# Antibody mutants against glucosyl-3-phosphoglycerate synthase

The target is glucosyl-3-phosphoglycerate synthase from Clostridia: MRVTAIIPAYNEENRIENVIIPALETEVLSNIIVIDDGSEDLTSEVASKFNIELIKLPKNVGKADAIKQGIQHCGNTSDIIVFLDGDLMGLTSHHLHQLISPVLQNEFDMTIGVFKSGRHTTDLAQMIAPNLSGQRAMKSYIAHEILDLEVSGYGIEVAISKLIKKKNLRTAHVFWENVSHVTKEEKVGISKGSIWRMKMYKDIVKHWLH

Starting antibody Fv, with heavy (HC) and light (LC) chains each numbered sequentially: VH: QVQLQESGPGLVKPSETLSLTCTVSGFTLDDFSAHWVRQAPGKGLEWLGVIDDEGNSVYNTPFTSRLTISVDTSKNQFSLKLSSVTAADTAVYYCARKEIGKEIHWGQGTLVTVSS VL: EIVLTQSPDFQSVTPKEKVTITCRASQSILTGLHWYQQKPDQSPKLLIKHGFMLESGIPSRFSGSGSGTDFTLTINSLEAEDAATYYCQQKYNFPHTFGQGTKLEIK

Co-folded model of the target and the binder:
């Protein structure tokens, strides 16, 4: 079984190695592809220091299109595809084993990594709609179905959630302790962050109900 | 089962506007793209453009000034308008619809002849 | 614009033989290539998507391979009903261009 991680990154020079290093330590991963989505900083330079496959896009095309290029680059060479955001903090090879193993053992078609912080949860989007997490492992044919997304107005995570329903996929949530991304930094701009967070939750609920 | 049917006039005069409608039947609410493809007699397939369920569209470069593709989700219809037609626009016109997680469906095609 | 060139333009084939059709892209399209079959007076029928994925309901004698610029459609044991024109299409970049077609006829 060949397992490939796809890591889209845009302006993550200070964070990308926090994802690359645990991925390299995860022996079930046979390949690691970093898609530099036209970064303006040193993201590619930092990523290039590691034994990974780096694809540098000439301009920013957005997370969805960057992921699609990663899937196409894999082609027929991978049995399981893993998506990881490039800005994760606290990620370990143990978390990746938790995410990959249920798919590898054919217990589920897809797993979804959901952040957990003890009794207090500050990531309300994942509490309401855990299927919107960007951390996933799935069978390769499912990842290739994502390539059929053409001209869409909402994020790739919403589109994947709809694919799960239409294909009746067996899914499981994997709860990750001590992992986070941009959410902790959003607390610094509380007033603006709160407004944007509420708009995001409204949009998520609207798409789920319809 | 999703079914597509192209409709419109089979004969259009030069310099006029070719107008076609693709009517969709079956269960489909969202997350689709609709394509128009044509085939001149004895020739290959030519992709014209795409529109999604939210009205976002992309057209093939030679047609950007003459082609309009639109969607009416309340009627389950997609439309094609090609202005300033010539004999070179004589073709069988197909509509095709792709819904995420489902197979692509093609209409049967309709011949449009551009002639005086 | 990405140009797709198919080879051959025409092939006369014997039933039960293996048939190979190629499609070459003017630039890398990774696995963004799809194969269609079209019989006379019929709409195109998708056979293979994303270079290698067999569409539901298509016989297993059809297969696709390749990535980058060179792609192959294979029919492992030709049936009489496989006489048709075959088109490749790329969906890697807009516009979604087609190859010129390959016509297969039965000897």
């Amino acid at each position: 079984m060949r397992v490939t991680a796809i890591i889209p990154a845009y302006n993550e020079e200070n964070r990308i190695e926090n994802v690359i290093i645990p991925a390299l330590e995860t022996e079930v991963l046979s390949n690691i592809i970093v898609i530099d989505d036209g970064s303006e900083d040193l993201t590619s330079e930092v990523a290039s220091k590691f034994n990974i496959e780096l694809i540098k896009l000439p301009k920013n095309v957005g997370k969805a299109d960057a992921i699609k290029q990663g899937i196409q680059h894999c082609g027929n060479t991978s049995d399981i595809i893993v998506f990881l955001d490039g800005d994760l903090m606290g990620l370990t090879s143990h978390h990746l084993h938790q995410l990959i193993s249920p798919v590898l053992q054919n217990e589920f078609d897809m797993t979804i990594g959901v952040f957990k912080s003890g009794r207090h949860t500050t990531d309300l989007a994942q509490m309401i709609a855990p299927n919107l997490s960007g951390q996933r492992a799935m069978k390769s044919y499912i990842a290739h179905e994502i390539l059929d997304l053409e001209v869409s107005g909402y994020g790739i995570e919403v589109a994947i959630s709809k694919l799960i329903k239409k294909k009746n996929l067996r899914t499981a949530h994997v709860f990750w302790e001590n992992v986070s991304h941009v959410t902790k930094e959003e607390k610094v701009g509380i007033s603006k962050g709160s407004i944007w967070r509420m708009k995001m939750y409204k949009d998520i609920v609207k798409h789920w109900l319809h | 089962q999703v079914q597509l049917q192209e409709s419109g006039p089979g004969l259009v005069k030069p310099s006029e506007t070719l107008s076609l409608t693709c009517t969709v039947s079956g269960f489909t609410l969202d997350d689709f793209s609709a394509h128009w493809v044509r085939q001149a007699p004895g020739k290959g397939l030519e992709w014209l453009g795409v529109i999604d369920d939210e009205g976002n569209s992309v057209y093939n470069t030679p047609f950007t000034s003459r082609l309009t593709i639109s969607v009416d989700t309340s009627k389950n219809q997609f439309s094609l308008k090609l202005s300033s037609v010539t004999a070179a626009d004589t073709a069988v016109y197909y509509c095709a619809r792709k819904e995420i997680g489902k197979e692509i469906h093609w209409g049967q095609g309709t011949l449009v002849t551009v002639s005086s | 614009e990405i140009v797709l060139t198919q080879s051959p333009d025409f092939q006369s084939v014997t039933p039960k033989e293996k048939v190979t059709i190629t499609c070459r892209a003017s630039q890398s399209i990774l696995t963004g290539l799809h194969w269609y079959q079209q019989k006379p007076d019929q709409s195109p029928k998708l056979l293979i998507k994303h270079g290698f994925m067999l569409e539901s309901g298509i016989p297993s004698r059809f297969s696709g391979s390749g990535s980058g610029t060179d792609f192959t459609l294979t029919i492992n044991s030709l049936e009489a009903e496989d006489a048709a024109t075959y088109y490749c299409q790329q969906k890697y970049n807009f516009p979604h261009t087609f190859g010129q077609g390959t016509k297969l006829e039965i000897k």

Every structure and outcome here comes from computation, and none from measurement.

## HC E99→I + LC F94→I

HC E99 forms a salt bridge with target K166, and LC F94 rests against target V151. Can isoleucine serve at both positions?

Prediction: This mutant is a far poorer predicted binder than its parent, the starting design, and has no reliable pose. Isoleucine cannot pair with lysine's charge, though either mutation could be responsible.

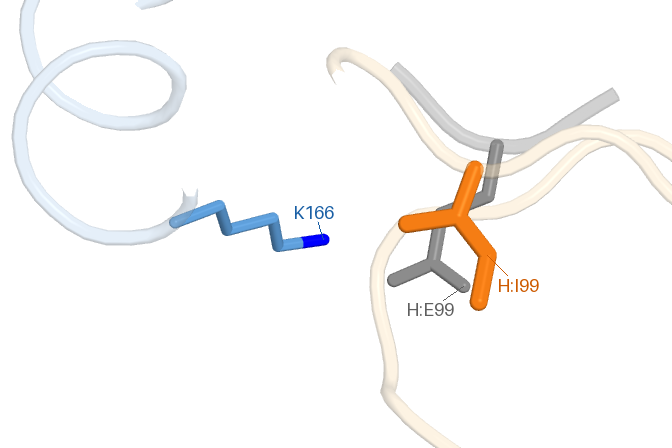
HC E99→I beside target K166, with the old side chain gray, the new one orange and target residues blue. In every panel, a dashed line is a polar contact in that particular model; only those that persist from model to model count as bonds in the text.

## HC I100→L + LC G32→K + LC Y92→F

HC I100 nestles against target L149 and L163. LC G32 grazes target Q72, which LC Y92 contacts more fully. What happens when all three change?

Prediction: Binding is much less likely, by the model, and no dependable pose emerges. Lysine may crowd the space beside glycine, but the subtler swaps could also matter.

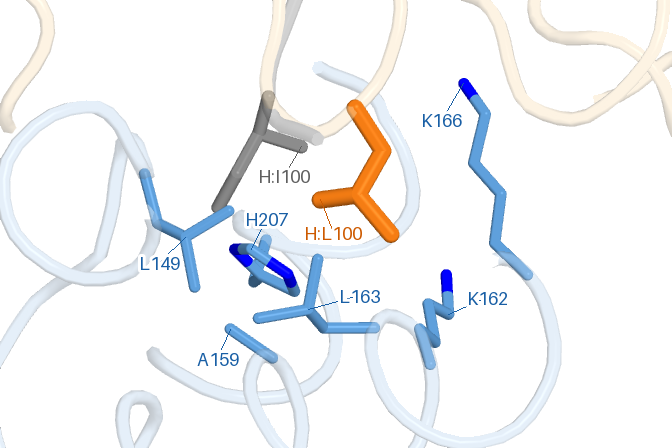
HC I100→L among target L149, A159, K162 and L163.

## LC K49→L

LC K49, a framework residue, makes salt bridges with target E145 and D148. How does leucine fare here?

Prediction: The mutant is predicted to bind more weakly. Its placement is uncertain, but leucine probably leaves this acidic patch short of a positive partner.

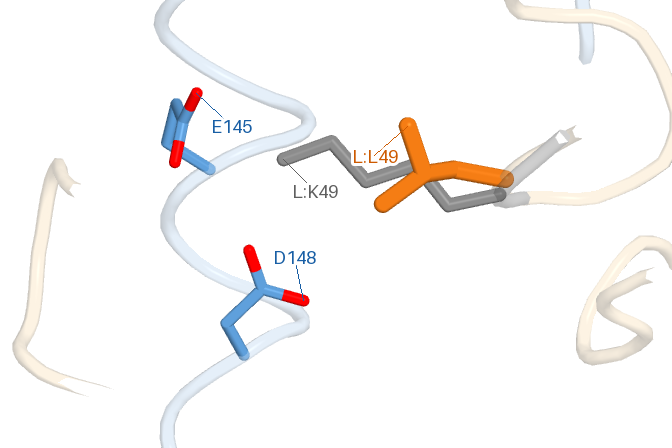
LC K49→L near target E145 and D148.

## HC I100→V + HC G101→W

In CDR-H3, HC I100 meets target L149 and L163, while HC G101 skims target E145, L163 and K167. What if one shrinks and the other grows?

Prediction: A much poorer predicted binder results, with no convincing pose. Valine may underfill the hydrophobic patch, or tryptophan may be too bulky next door.

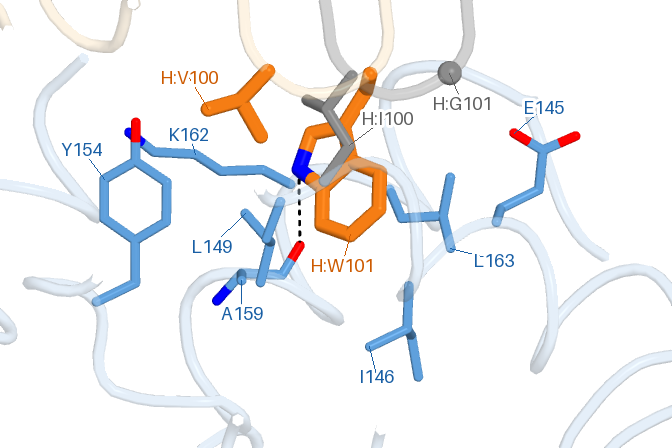
HC I100→V + HC G101→W, with target residues including E145, L149 and L163.

## HC K102→E + LC F94→Y

HC K102 has no consistent target contact, and LC F94 lies against target V151. What do a reversed charge and an added hydroxyl do?

Prediction: This mutant is predicted to bind more tightly and becomes the parent. LC Y94 hydrogen-bonds to the backbone of target V151, and HC E102 just reaches target K166. The new bond, a negative charge near lysine, or both may help.

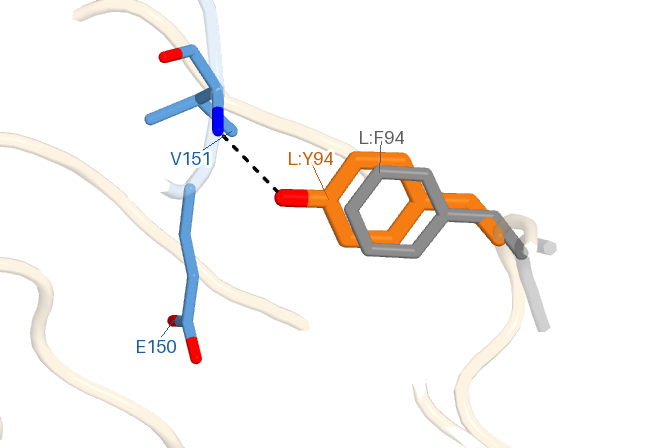
LC F94→Y beside target E150 and V151.

## HC K98→L

HC K98, in CDR-H3, presses against target D148 and forms a salt bridge with it. Can an uncharged side chain take over?

Prediction: By the model, the mutant is far less likely to bind. It has no trustworthy pose, which suggests that this particular parent depends on the salt bridge.

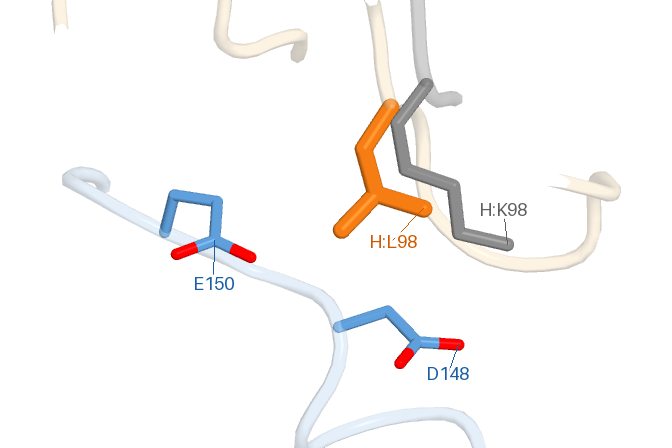
HC K98→L near target D148 and E150.

## HC D31→S + HC S33→K + HC G101→L

HC D31 pairs with the charge of target K162, HC S33 hydrogen-bonds to target E150, and HC G101 brushes target E145, L163 and K167. What comes of replacing them together?

Prediction: Predicted binding is much weaker, and the complex cannot be placed reliably. Losing the salt bridge and crowding formerly small positions are both plausible causes.

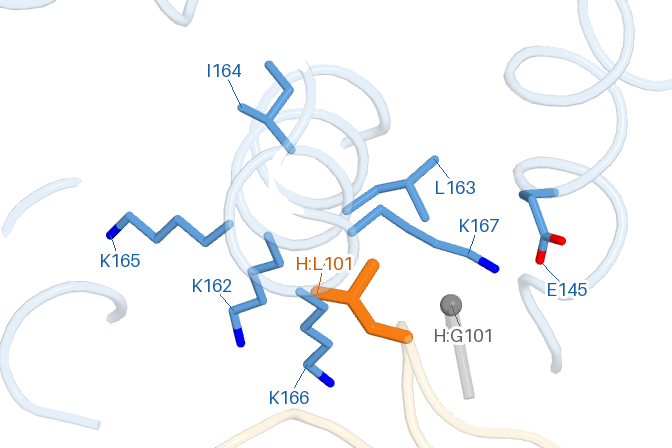
HC G101→L laid onto the parent's pose, near target E145, L163 and K167.

## LC G32→Q

LC G32, in CDR-L1, makes only glancing contact with target Q72. What does a polar side chain do here?

Prediction: Glutamine makes a far poorer predicted binder, without a settled pose. The loop may need glycine's small size or its backbone flexibility.

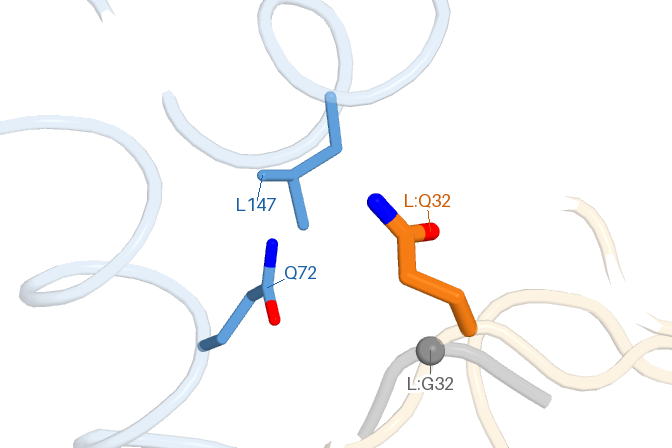
LC G32→Q near target Q72 and L147.

## LC G32→L

The parent still has LC G32 at the edge of target Q72. How does a hydrophobic replacement compare?

Prediction: This mutant is also much less likely to bind than the parent, by the model, and again lacks a credible pose. With polar and hydrophobic replacements both disfavored, space or backbone geometry seems the likelier constraint.

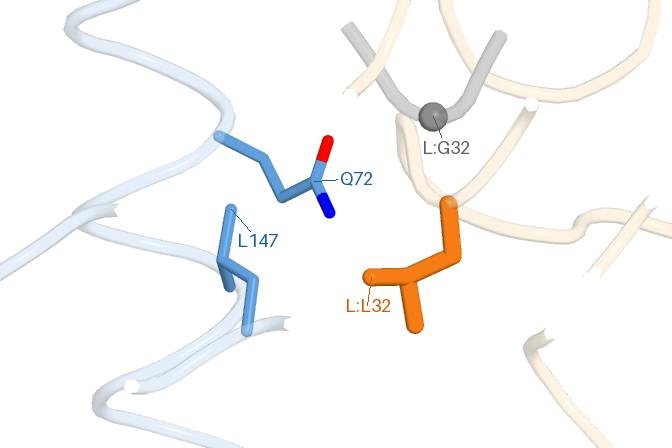
LC G32→L near target Q72 and L147.

## HC N56→D + LC Y92→L

HC N56 lightly touches target V151. LC Y92 hydrogen-bonds to target Q69 and leans on target Q72. What changes with aspartate and leucine?

Prediction: The pair is predicted to weaken binding. Neither new residue holds a steady contact, although HC L29 and HC E102 now lie against target K166, and the HC G101 backbone bonds to target K167. Losing the tyrosine's contacts may outweigh those gains.

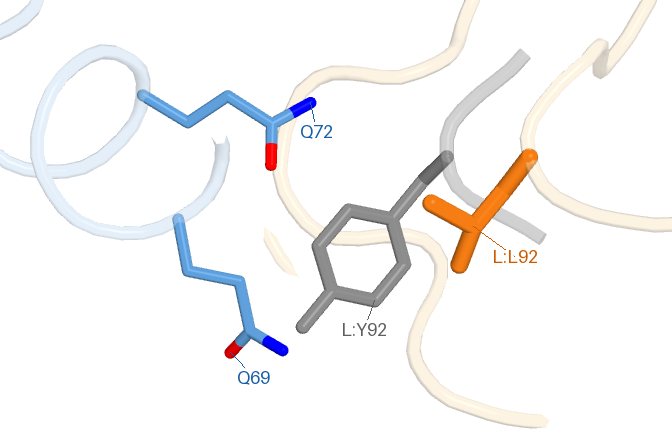
LC Y92→L beside target Q69 and Q72.

## LC I29→Y

LC I29, in CDR-L1, scarcely reaches target Q72. What follows from a larger, aromatic residue?

Prediction: The mutant is a better predicted binder and is carried forward. In a shifted pose, LC Y29 contacts target I55, L57, P58 and Q69, and its backbone hydrogen-bonds to that glutamine. HC L29, HC I100 and HC G101 gain contacts with target K166, K162 and K167, respectively.

Some contacts disappear, including the salt bridge from LC K49 to target E145. Covering hydrophobic surface with the ring plausibly compensates.

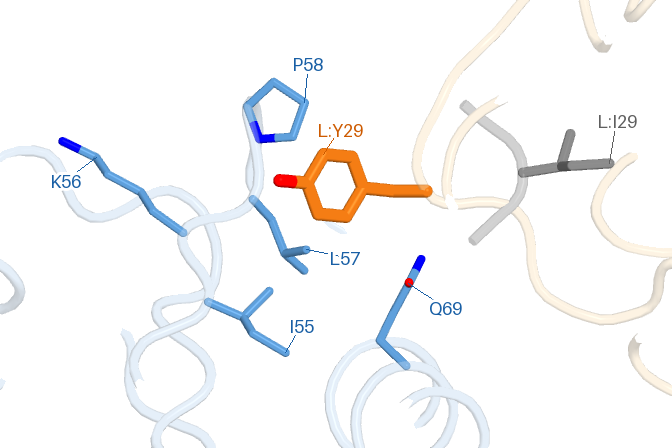
LC I29→Y near target I55, L57, P58 and Q69, with the old binder laid onto the new pose.

## HC L29→D + HC K98→L + LC Y29→I

HC L29 touches target K166, HC K98 forms its salt bridge with target D148, and LC Y29 covers the patch around target L57. What happens when two charge changes accompany a return to isoleucine?

Prediction: Tighter binding is predicted, making this the new parent. The pose shifts again, and HC D29 forms salt bridges with target K162 and K166. HC L98 still touches target D148, while LC I29 only grazes target Q72. HC D31 gains contact with target Y154, as do HC V50 and HC D52 with target V151, but hydrogen bonds to target K167 and Q72 are lost.

HC K98→L was very costly alone in an earlier parent, so context matters. The new salt bridges may offset it, though no mutant isolates their effect.

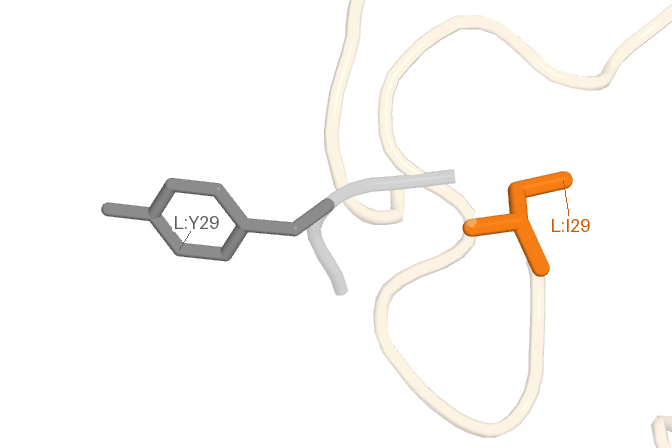
LC Y29→I, with the old binder laid onto the new pose and no target residue close enough to draw.

## HC E54→S + LC T31→D

HC E54 has faint contact with target G153, as LC T31 does with target Q72 and G75. What if the first loses a negative charge and the second gains one?

Prediction: The model rates this mutant less likely to bind. HC S54 brushes target H210, LC D31 sits more closely against target Q72 and G75, and LC L30 loses contact with target H73. These changes do not clearly explain the decline.

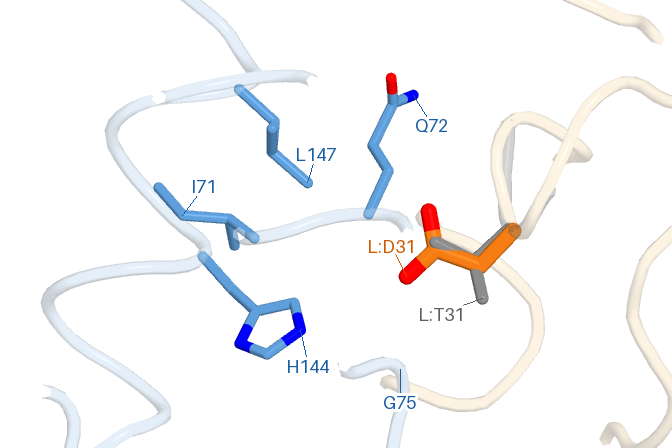
LC T31→D among target residues including Q72, G75 and H144.

## LC Y92→R

LC Y92, in CDR-L3, hydrogen-bonds to target Q69 and lies along target Q72. Can arginine fill that role?

Prediction: Arginine gives a poorer predicted binder. It bonds to and touches target Q69, but the packing against target Q72 goes, along with the contact between LC L30 and target H73. Tyrosine's ring seems to matter beyond its hydrogen bond.

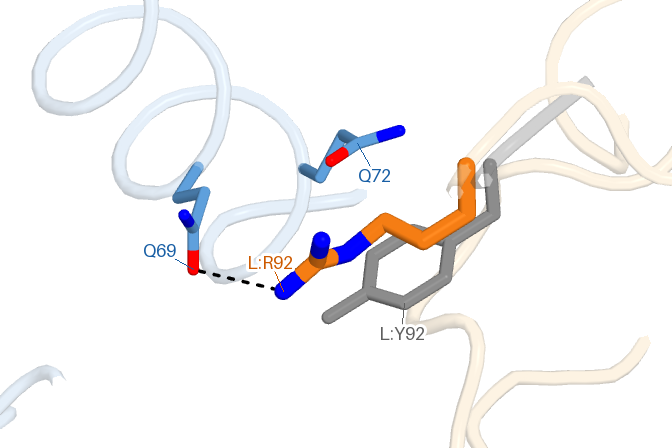
LC Y92→R beside target Q69 and Q72.

## HC L29→D + HC K98→L + HC K102→E + LC F94→Y

The best design carries these four mutations and is a far better predicted binder than the start, with a confidently modelled interface: VH: QVQLQESGPGLVKPSETLSLTCTVSGFTDDDFSAHWVRQAPGKGLEWLGVIDDEGNSVYNTPFTSRLTISVDTSKNQFSLKLSSVTAADTAVYYCARLEIGEEIHWGQGTLVTVSS VL: EIVLTQSPDFQSVTPKEKVTITCRASQSILTGLHWYQQKPDQSPKLLIKHGFMLESGIPSRFSGSGSGTDFTLTINSLEAEDAATYYCQQKYNYPHTFGQGTKLEIK

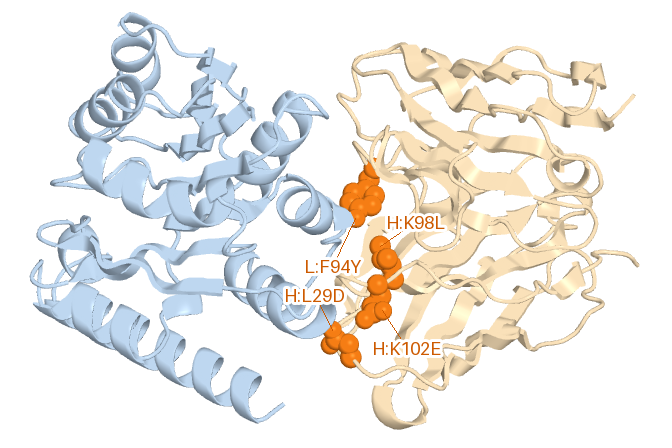
The final complex, with the target pale blue, the binder pale orange and side chains that differ from the start as orange spheres.

## What this target wants

The predictions favor matching the target's charges patch by patch. Acidic HC D29, HC D31 and HC E99 face target K162 and K166, with HC E102 alongside. Basic LC K49 meets target E145 and D148, and LC K91 meets target E150. Polar HC S33, HC H35 and LC H50 add hydrogen bonds to this acidic stretch.

They also favor hydrophobic HC I100 against the helix around target L163, and aromatic rings elsewhere: LC Y92 at target Q69 and Q72, LC Y94 at target V151, and LC F52 at target H144.

The predictions argue against enlarging LC G32, making LC K49 hydrophobic or removing the ring of LC Y92. Bulk at HC G101 also looks risky, though it appears only in combined mutants. Leucine at HC position 98 is favored only in the combination that adds salt bridges elsewhere.